Student: The site on NrdH-redoxin poses an awkward problem: a phenylalanine and a tryptophan lie among acidic residues, with several arginines nearby. How does a 76-residue minibinder cover the greasy part while accommodating both kinds of charge?

The target is: MHQIQLLVRKDCHLCHAARATVAEVTSRLNMEFSELDIDEHPELLSKHHEEVPVLFIDGQVRDFWTIDPQRLERLLSN

The starting binder is: GPVDDLNRQNVKVEFKGLTWLAQLKRIDGEWKVLNVKVVGKGFSAEIPSESQLPPEVVEKLKEEVEKEVLKELANQ

The predicted pose of the binder on its target:
Amino acid sequence: MHQIQLLVRKDCHLCHAARATVAEVTSRLNMEFSELDIDEHPELLSKHHEEVPVLFIDGQVRDFWTIDPQRLERLLSN
Amino acid sequence: GPVDDLNRQNVKVEFKGLTWLAQLKRIDGEWKVLNVKVVGKGFSAEIPSESQLPPEVVEKLKEEVEKEVLKELANQ
Repeated sequence: MHQIQLLVRKDCHLCHAARATVAEVTSRLNMEFSELDIDEHPELLSKHHEEVPVLFIDGQVRDFWTIDPQRLERLLSN
Repeated sequence: GPVDDLNRQNVKVEFKGLTWLAQLKRIDGEWKVLNVKVVGKGFSAEIPSESQLPPEVVEKLKEEVEKEVLKELANQ
């Protein structure tokens, strides 16, 4: 079981594609994910503002900007 | 195929007082830097190719991606 979080920002074009990729992969694997709005989390904003969207798996950054669906599936299949 | 996800990776490196956000792809057995965003205090810049980067930055980025790939393989 993995904790899957996607750090996003409103009006972010790359975030729409990342959300679609994460949703497709997690749905196919019967897993869920959550989104975090970076503007609601000052600590994350200061650290990650140039790399949104950010994919966290189990609290670790595993991808950013564009999310590779094949790599994501491999990471979740451990 | 299954090896395609081992041939492409985005990495973030803190090096020489700057943050380097990079996309790398493995081409013909070698890692190549496709693009980089460098971030400093109050600025950022995009560098669209490996040839425009200092060699020591290129080496650090390739080192980091190889380390991440090895960690991912060790966790399988």

Tutor: We can compare each mutant with the baseline, the best design so far. The structures come from models, and the effects on binding are computed from them, not measured.

Student: What does L6Y+V58A do?

Tutor: It is predicted to improve binding greatly, and becomes the baseline. In a binder loop, L6 only grazes target R74, whereas tyrosine rests against it, plausibly because a ring suits arginine's flat charged group. Binder D5 gains a backbone hydrogen bond to R74, while binder E72 loses its salt bridge there. Helical position 58 makes no lasting target contact either way.

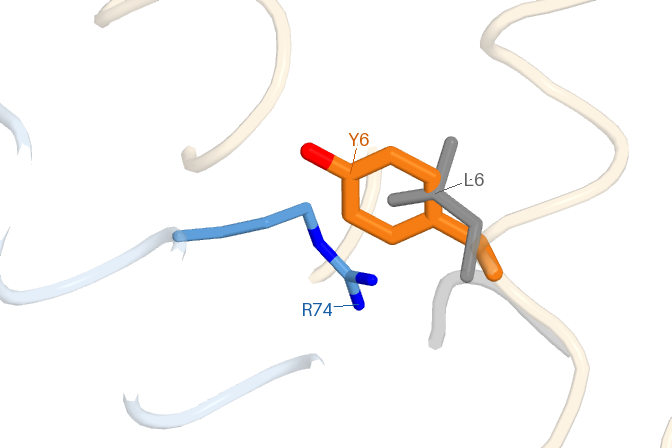
L6Y beside target R74, with the old side chain gray, the new one orange and target residues blue. These views use one predicted model apiece and draw its polar contacts as dashes; the description keeps to bonds found in a majority of the models.

Student: What about D5Y+Y6D+L21M?

Tutor: Predicted affinity is far lower, and the binder shifts. Its Y5 loses the backbone bond to target R74. The new aspartate pairs with target R71 and R74 but sits near the like-charged D68. On the binder's second strand, L21 touches target E50, E51, F64 and W65, while methionine misses E50. Any of these could contribute.

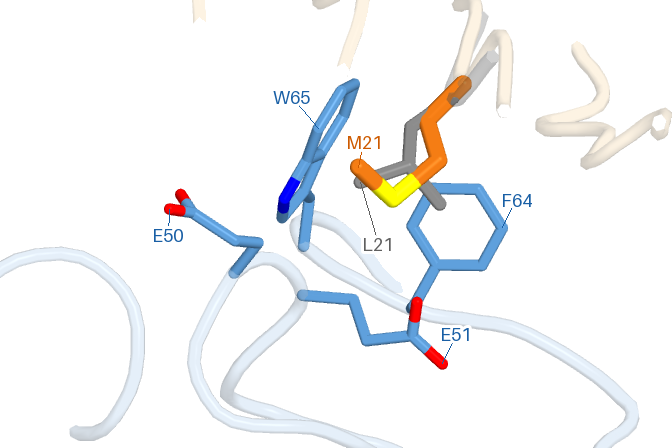
L21M with target E50, E51, F64 and W65.

Student: And Q23W+N35R?

Tutor: This pair is predicted to impair binding severely. On the second strand, binder Q23 skims target W65 and T66, and tryptophan only skims W65. On the third, R35 makes fuller contact with W65 than asparagine does. Binder D5 loses its backbone bond to target R74, but the contacts hardly explain so large a drop.

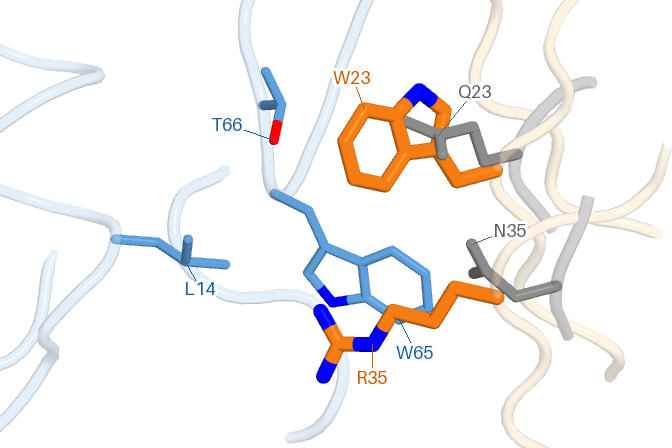
Q23W+N35R with target L14, W65 and T66.

Student: How does D5L+Q9M+K12R fare?

Tutor: Predicted affinity is higher, and all three edits join the baseline. Binder L5 keeps the backbone bond to target R74, and M9, on the first strand, lies against target R71 as glutamine does. Binder R12 keeps the salt bridge to target E51 but now leans on K47. Elsewhere, binder E68 pairs with target R62 and binder S44 meets target E50, though binder K37 loses its bond to E50's backbone. No edit can take sole credit.

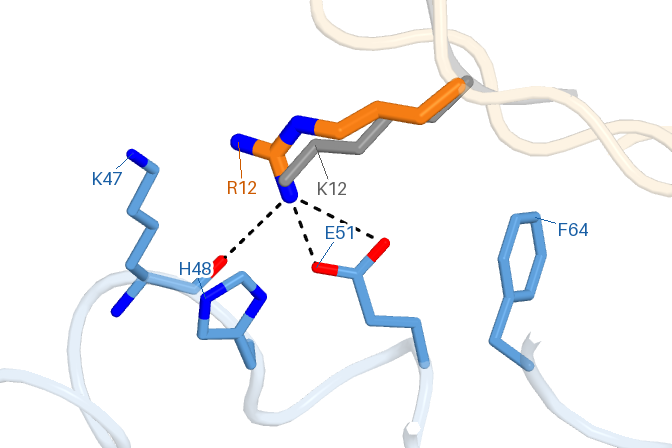
K12R with target K47, H48, E51 and F64.

Student: What happens with Y6D+E68Y?

Tutor: Predicted affinity is much lower, and no reliable bound arrangement emerges. The edits remove the ring lying on target R74 and the helix carboxylate paired with target R62. Both arginines may be left with poorer partners.

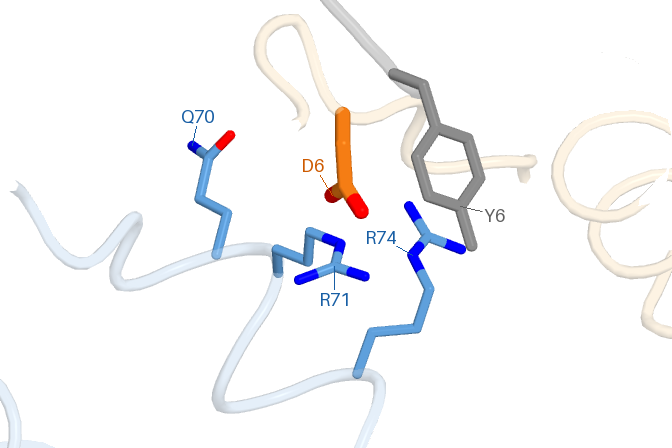
Y6D with target Q70, R71 and R74.

Student: And R8N+R12K+V36A?

Tutor: Predicted affinity is essentially unchanged, so the baseline stays. Binder position 8 only brushes target D68 either way, and position 36 has no steady partner. Lysine at 12 keeps the salt bridge to target E51, resting there instead of on K47, and binder K37 regains its bond to target E50's backbone. Either positive residue seems acceptable at 12.

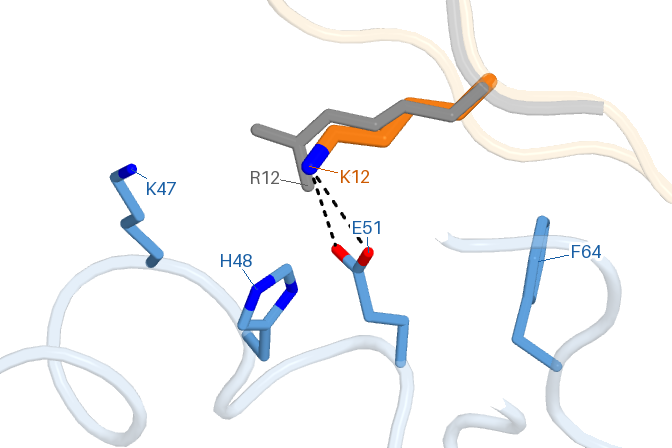
R12K with target K47, H48, E51 and F64.

Student: What comes of R8H+N10I+Q23W?

Tutor: It is predicted to impair binding sharply, leaving no trustworthy placement. Binder positions 8 and 23 are marginal contacts in the baseline, but N10, on the first strand, hydrogen-bonds to target D63 and the backbone of F64 and T66. Isoleucine's side chain cannot make those bonds, a likely cost, although Q23W also appears in an earlier unfavorable mutant.

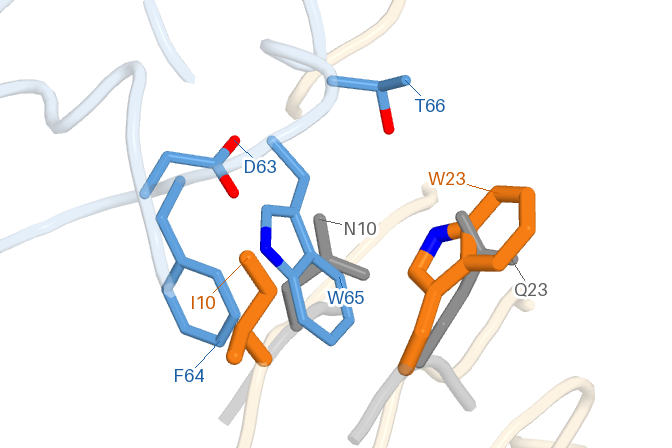
N10I+Q23W laid onto the baseline pose, with target D63, F64, W65 and T66.

Student: How about L21I+E72V?

Tutor: Predicted affinity is far lower, and the model finds no convincing complex. In the baseline helix, E72 forms salt bridges with target R62 and R71, which valine cannot do. Isoleucine at 21 stays hydrophobic but branches nearer the backbone, which may spoil the fit against target F64 and W65.

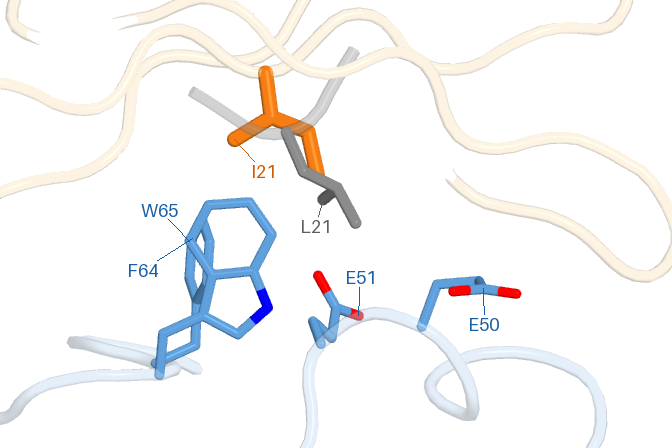
L21I laid onto the baseline pose, with target E50, E51, F64 and W65.

Student: And L21Q+N75T?

Tutor: These edits are predicted to impair binding greatly. Binder T75, in a loop, turns a glancing contact with target N78 into a hydrogen bond. Glutamine at 21 still reaches target E51, F64 and W65 but loses E50, and a polar amide is probably a poorer cover for aromatic rings than leucine.

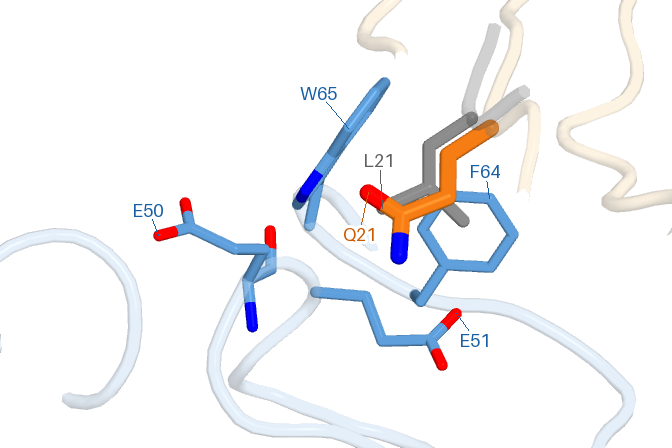
L21Q with target E50, E51, F64 and W65.

Student: What does Y6Q+L21F+N35I give?

Tutor: Much lower predicted affinity. Binder Q6 trades ring packing for hydrogen bonds to target D68 and R74, F21 keeps leucine's partners, and I35 loses a faint contact with target W65. Binder L5 and S44 lose their hydrogen bonds to target R74 and E50, respectively. Keeping the same neighbors at 21 need not mean fitting them equally well.

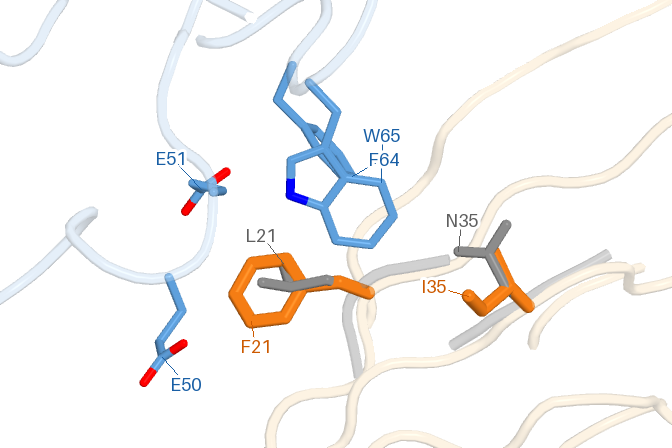
L21F+N35I with target E50, E51, F64 and W65.

Student: What about R12K+L21T+K37L?

Tutor: It is predicted to impair binding heavily, with no dependable pose. On the baseline's third strand, K37 lies against target E50 and W65 and pairs its charge with E50. Leucine could offer only the packing, while threonine at 21 offers less hydrophobic surface. Both plausibly matter.

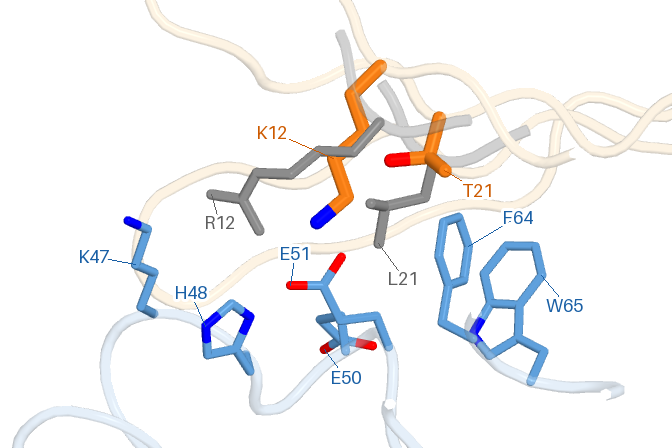
R12K+L21T laid onto the baseline pose, with target K47, E50, E51, F64 and W65.

Student: And Y6L+R12K?

Tutor: Predicted affinity is far lower. Binder L6 again scarcely reaches target R74, while K12 retains the salt bridge to target E51. Binder N10 loses its bond to target T66, and binder S44 leaves target E50. Since R12K is tolerated in another mutant, losing the tyrosine is the likelier cause.

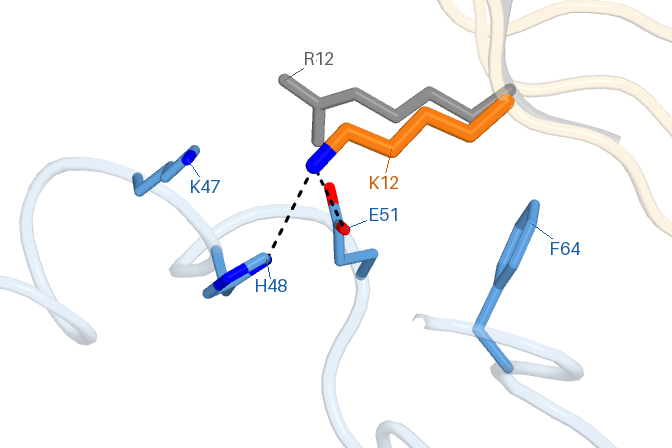
R12K with target K47, H48, E51 and F64.

Student: How does N35F+K37I+V39M turn out?

Tutor: Predicted affinity is much lower, and the binder's placement is uncertain. All three edits lie on the third strand, where K37 and V39 normally touch target E50. Removing the positive charge and adding greasy bulk may leave that carboxylate covered but uncompensated.

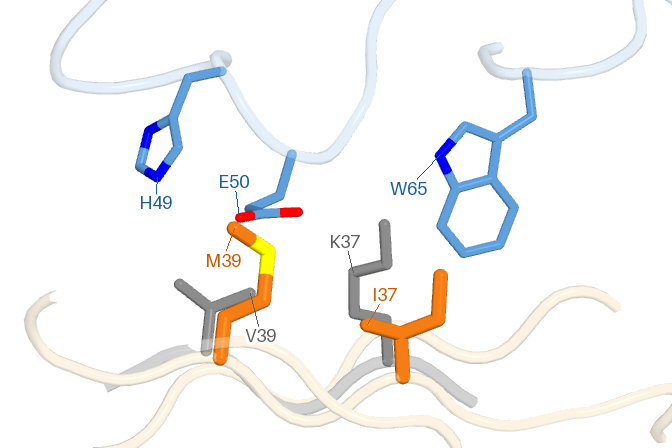
K37I+V39M laid onto the baseline pose, with target H49, E50 and W65.

Student: What of N35I+E72T?

Tutor: This mutant is predicted to impair binding. Threonine at 72 still touches target L75 but gives up the salt bridges to R62 and R71, suggesting that packing alone is insufficient there. Binder I35 also falls away from target W65, and binder L5 loses its backbone bond to target R74.

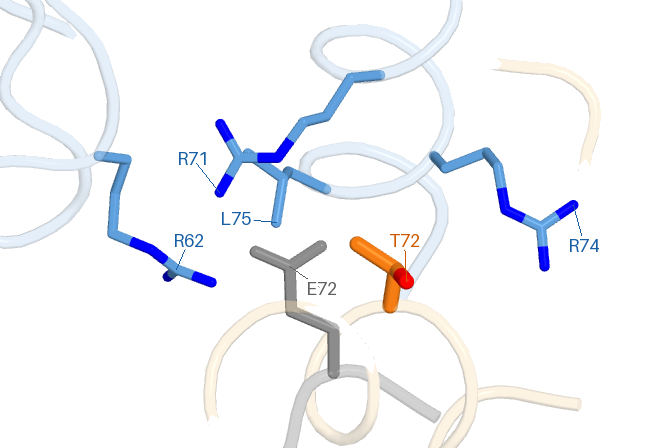
E72T with target R62, R71, R74 and L75.

Student: And L5M+E72Y?

Tutor: Predicted affinity is lower. Binder Y72 rests on target R74 and makes a backbone hydrogen bond with it, abandoning glutamate's contacts with R62, R71 and L75. Binder M5 loses its hold on R74, and binder K71 now sits near target R62. That potential repulsion and the missing salt bridges may outweigh the gains.

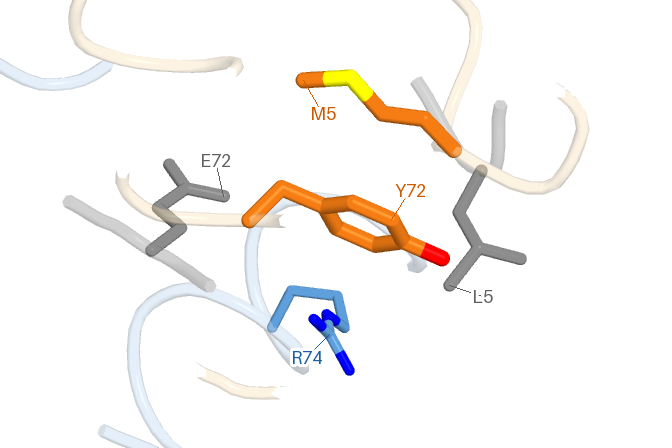
L5M+E72Y near target R74, with the old binder laid onto the new pose.

Student: What does R12K+N35I do?

Tutor: It is predicted to impair binding. Binder K12 keeps the salt bridge to target E51 without arginine's packing against K47, while I35 here makes fuller contact with target W65. Given lysine's earlier tolerance, N35I is suspect, but the contacts offer no clear explanation.

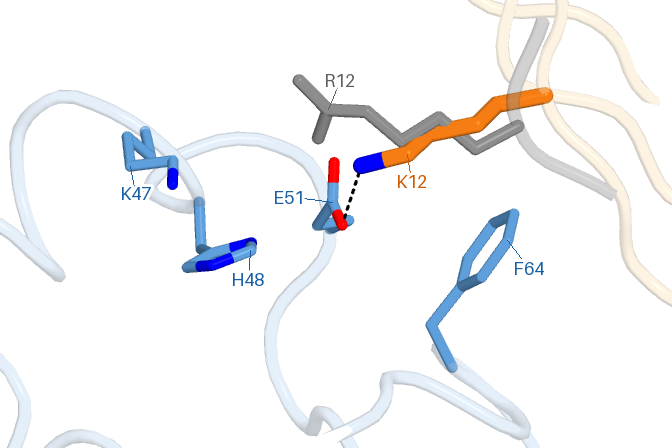
R12K with target K47, H48, E51 and F64.

Student: How about N10M+N35S+E72R?

Tutor: Predicted affinity is far lower, with no credible docked structure. Methionine lacks the amide that bonds to target D63 and the nearby backbone, and arginine at 72 would face target R62 and R71 with like charge. Either seems costlier than altering binder position 35's light touch on target W65.

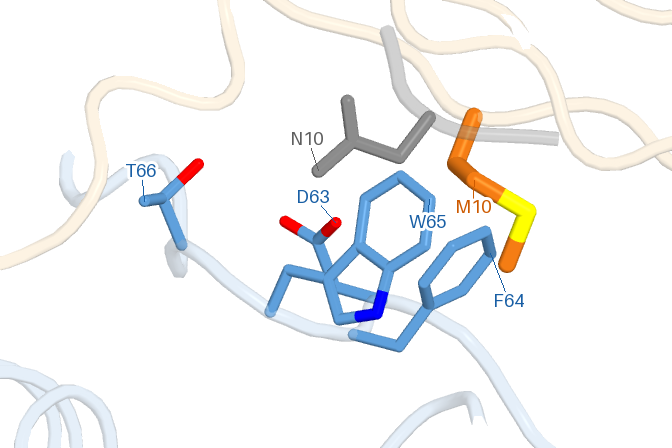
N10M laid onto the baseline pose, with target D63, F64, W65 and T66.

Student: And R12K+L21S+E72R?

Tutor: Together they are predicted to impair binding severely, and the pose is unresolved. Position 12 stays positive, but the charge reversal at 72 recurs, and small, polar serine at 21 would probably leave target F64 and W65 poorly covered.

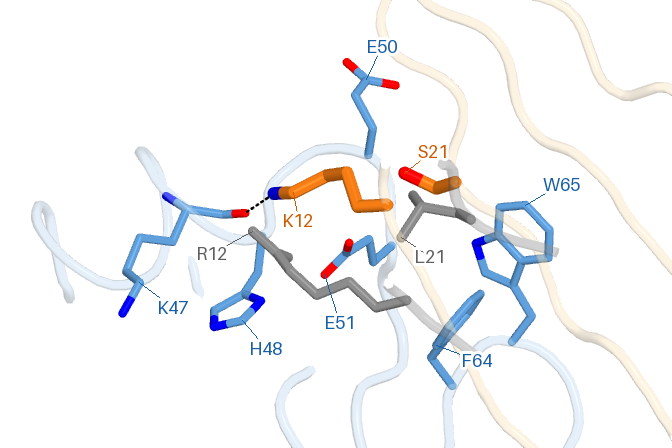
R12K+L21S with target K47, E50, E51, F64 and W65.

Student: What happens with R12E+L21V?

Tutor: Predicted affinity is much lower, without a reliable complex to inspect. Glutamate at 12 would replace attraction to target E51 with repulsion, and valine may be too short to span the surface that binder L21 covers.

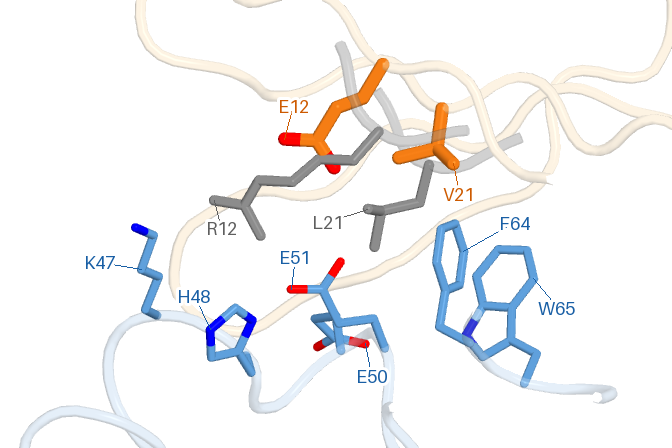
R12E+L21V laid onto the baseline pose, with target K47, E50, E51, F64 and W65.

Student: Which design comes out best overall?

Tutor: The one carrying D5L+L6Y+Q9M+K12R+V58A. Its predicted affinity is far higher than the starting binder's, and its interface is modelled with confidence.

Its sequence is: GPVDLYNRMNVRVEFKGLTWLAQLKRIDGEWKVLNVKVVGKGFSAEIPSESQLPPEVAEKLKEEVEKEVLKELANQ

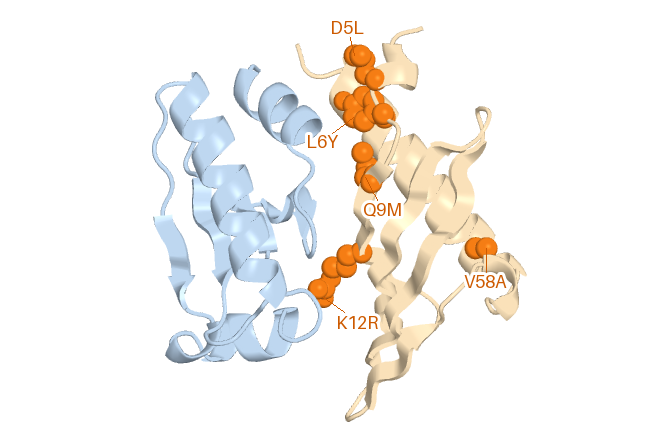
The final complex, with the target pale blue, the binder pale orange and side chains that differ from the start as orange spheres.

Student: So what does this target want from a binder?

Tutor: Because the edits come in groups, the preferences are inferred. At the center, the predictions favor leucine at binder position 21, covering target F64 and W65, and asparagine at 10, bonding to target D63 and the neighboring backbone. They also favor tyrosine at 6 against target R74, with binder L5 and M9 accommodated nearby.

Around these, they favor complementary charges: arginine or lysine at 12 for target E51, lysine at 37 for target E50, and glutamates at 68 and 72 for target R62, with 72 also reaching R71. They argue against removing or reversing those charges, making position 10 hydrophobic, or changing the shape or polarity of 21. Extra bulk at the marginal positions 23 and 35 brings no predicted benefit in the combinations tried.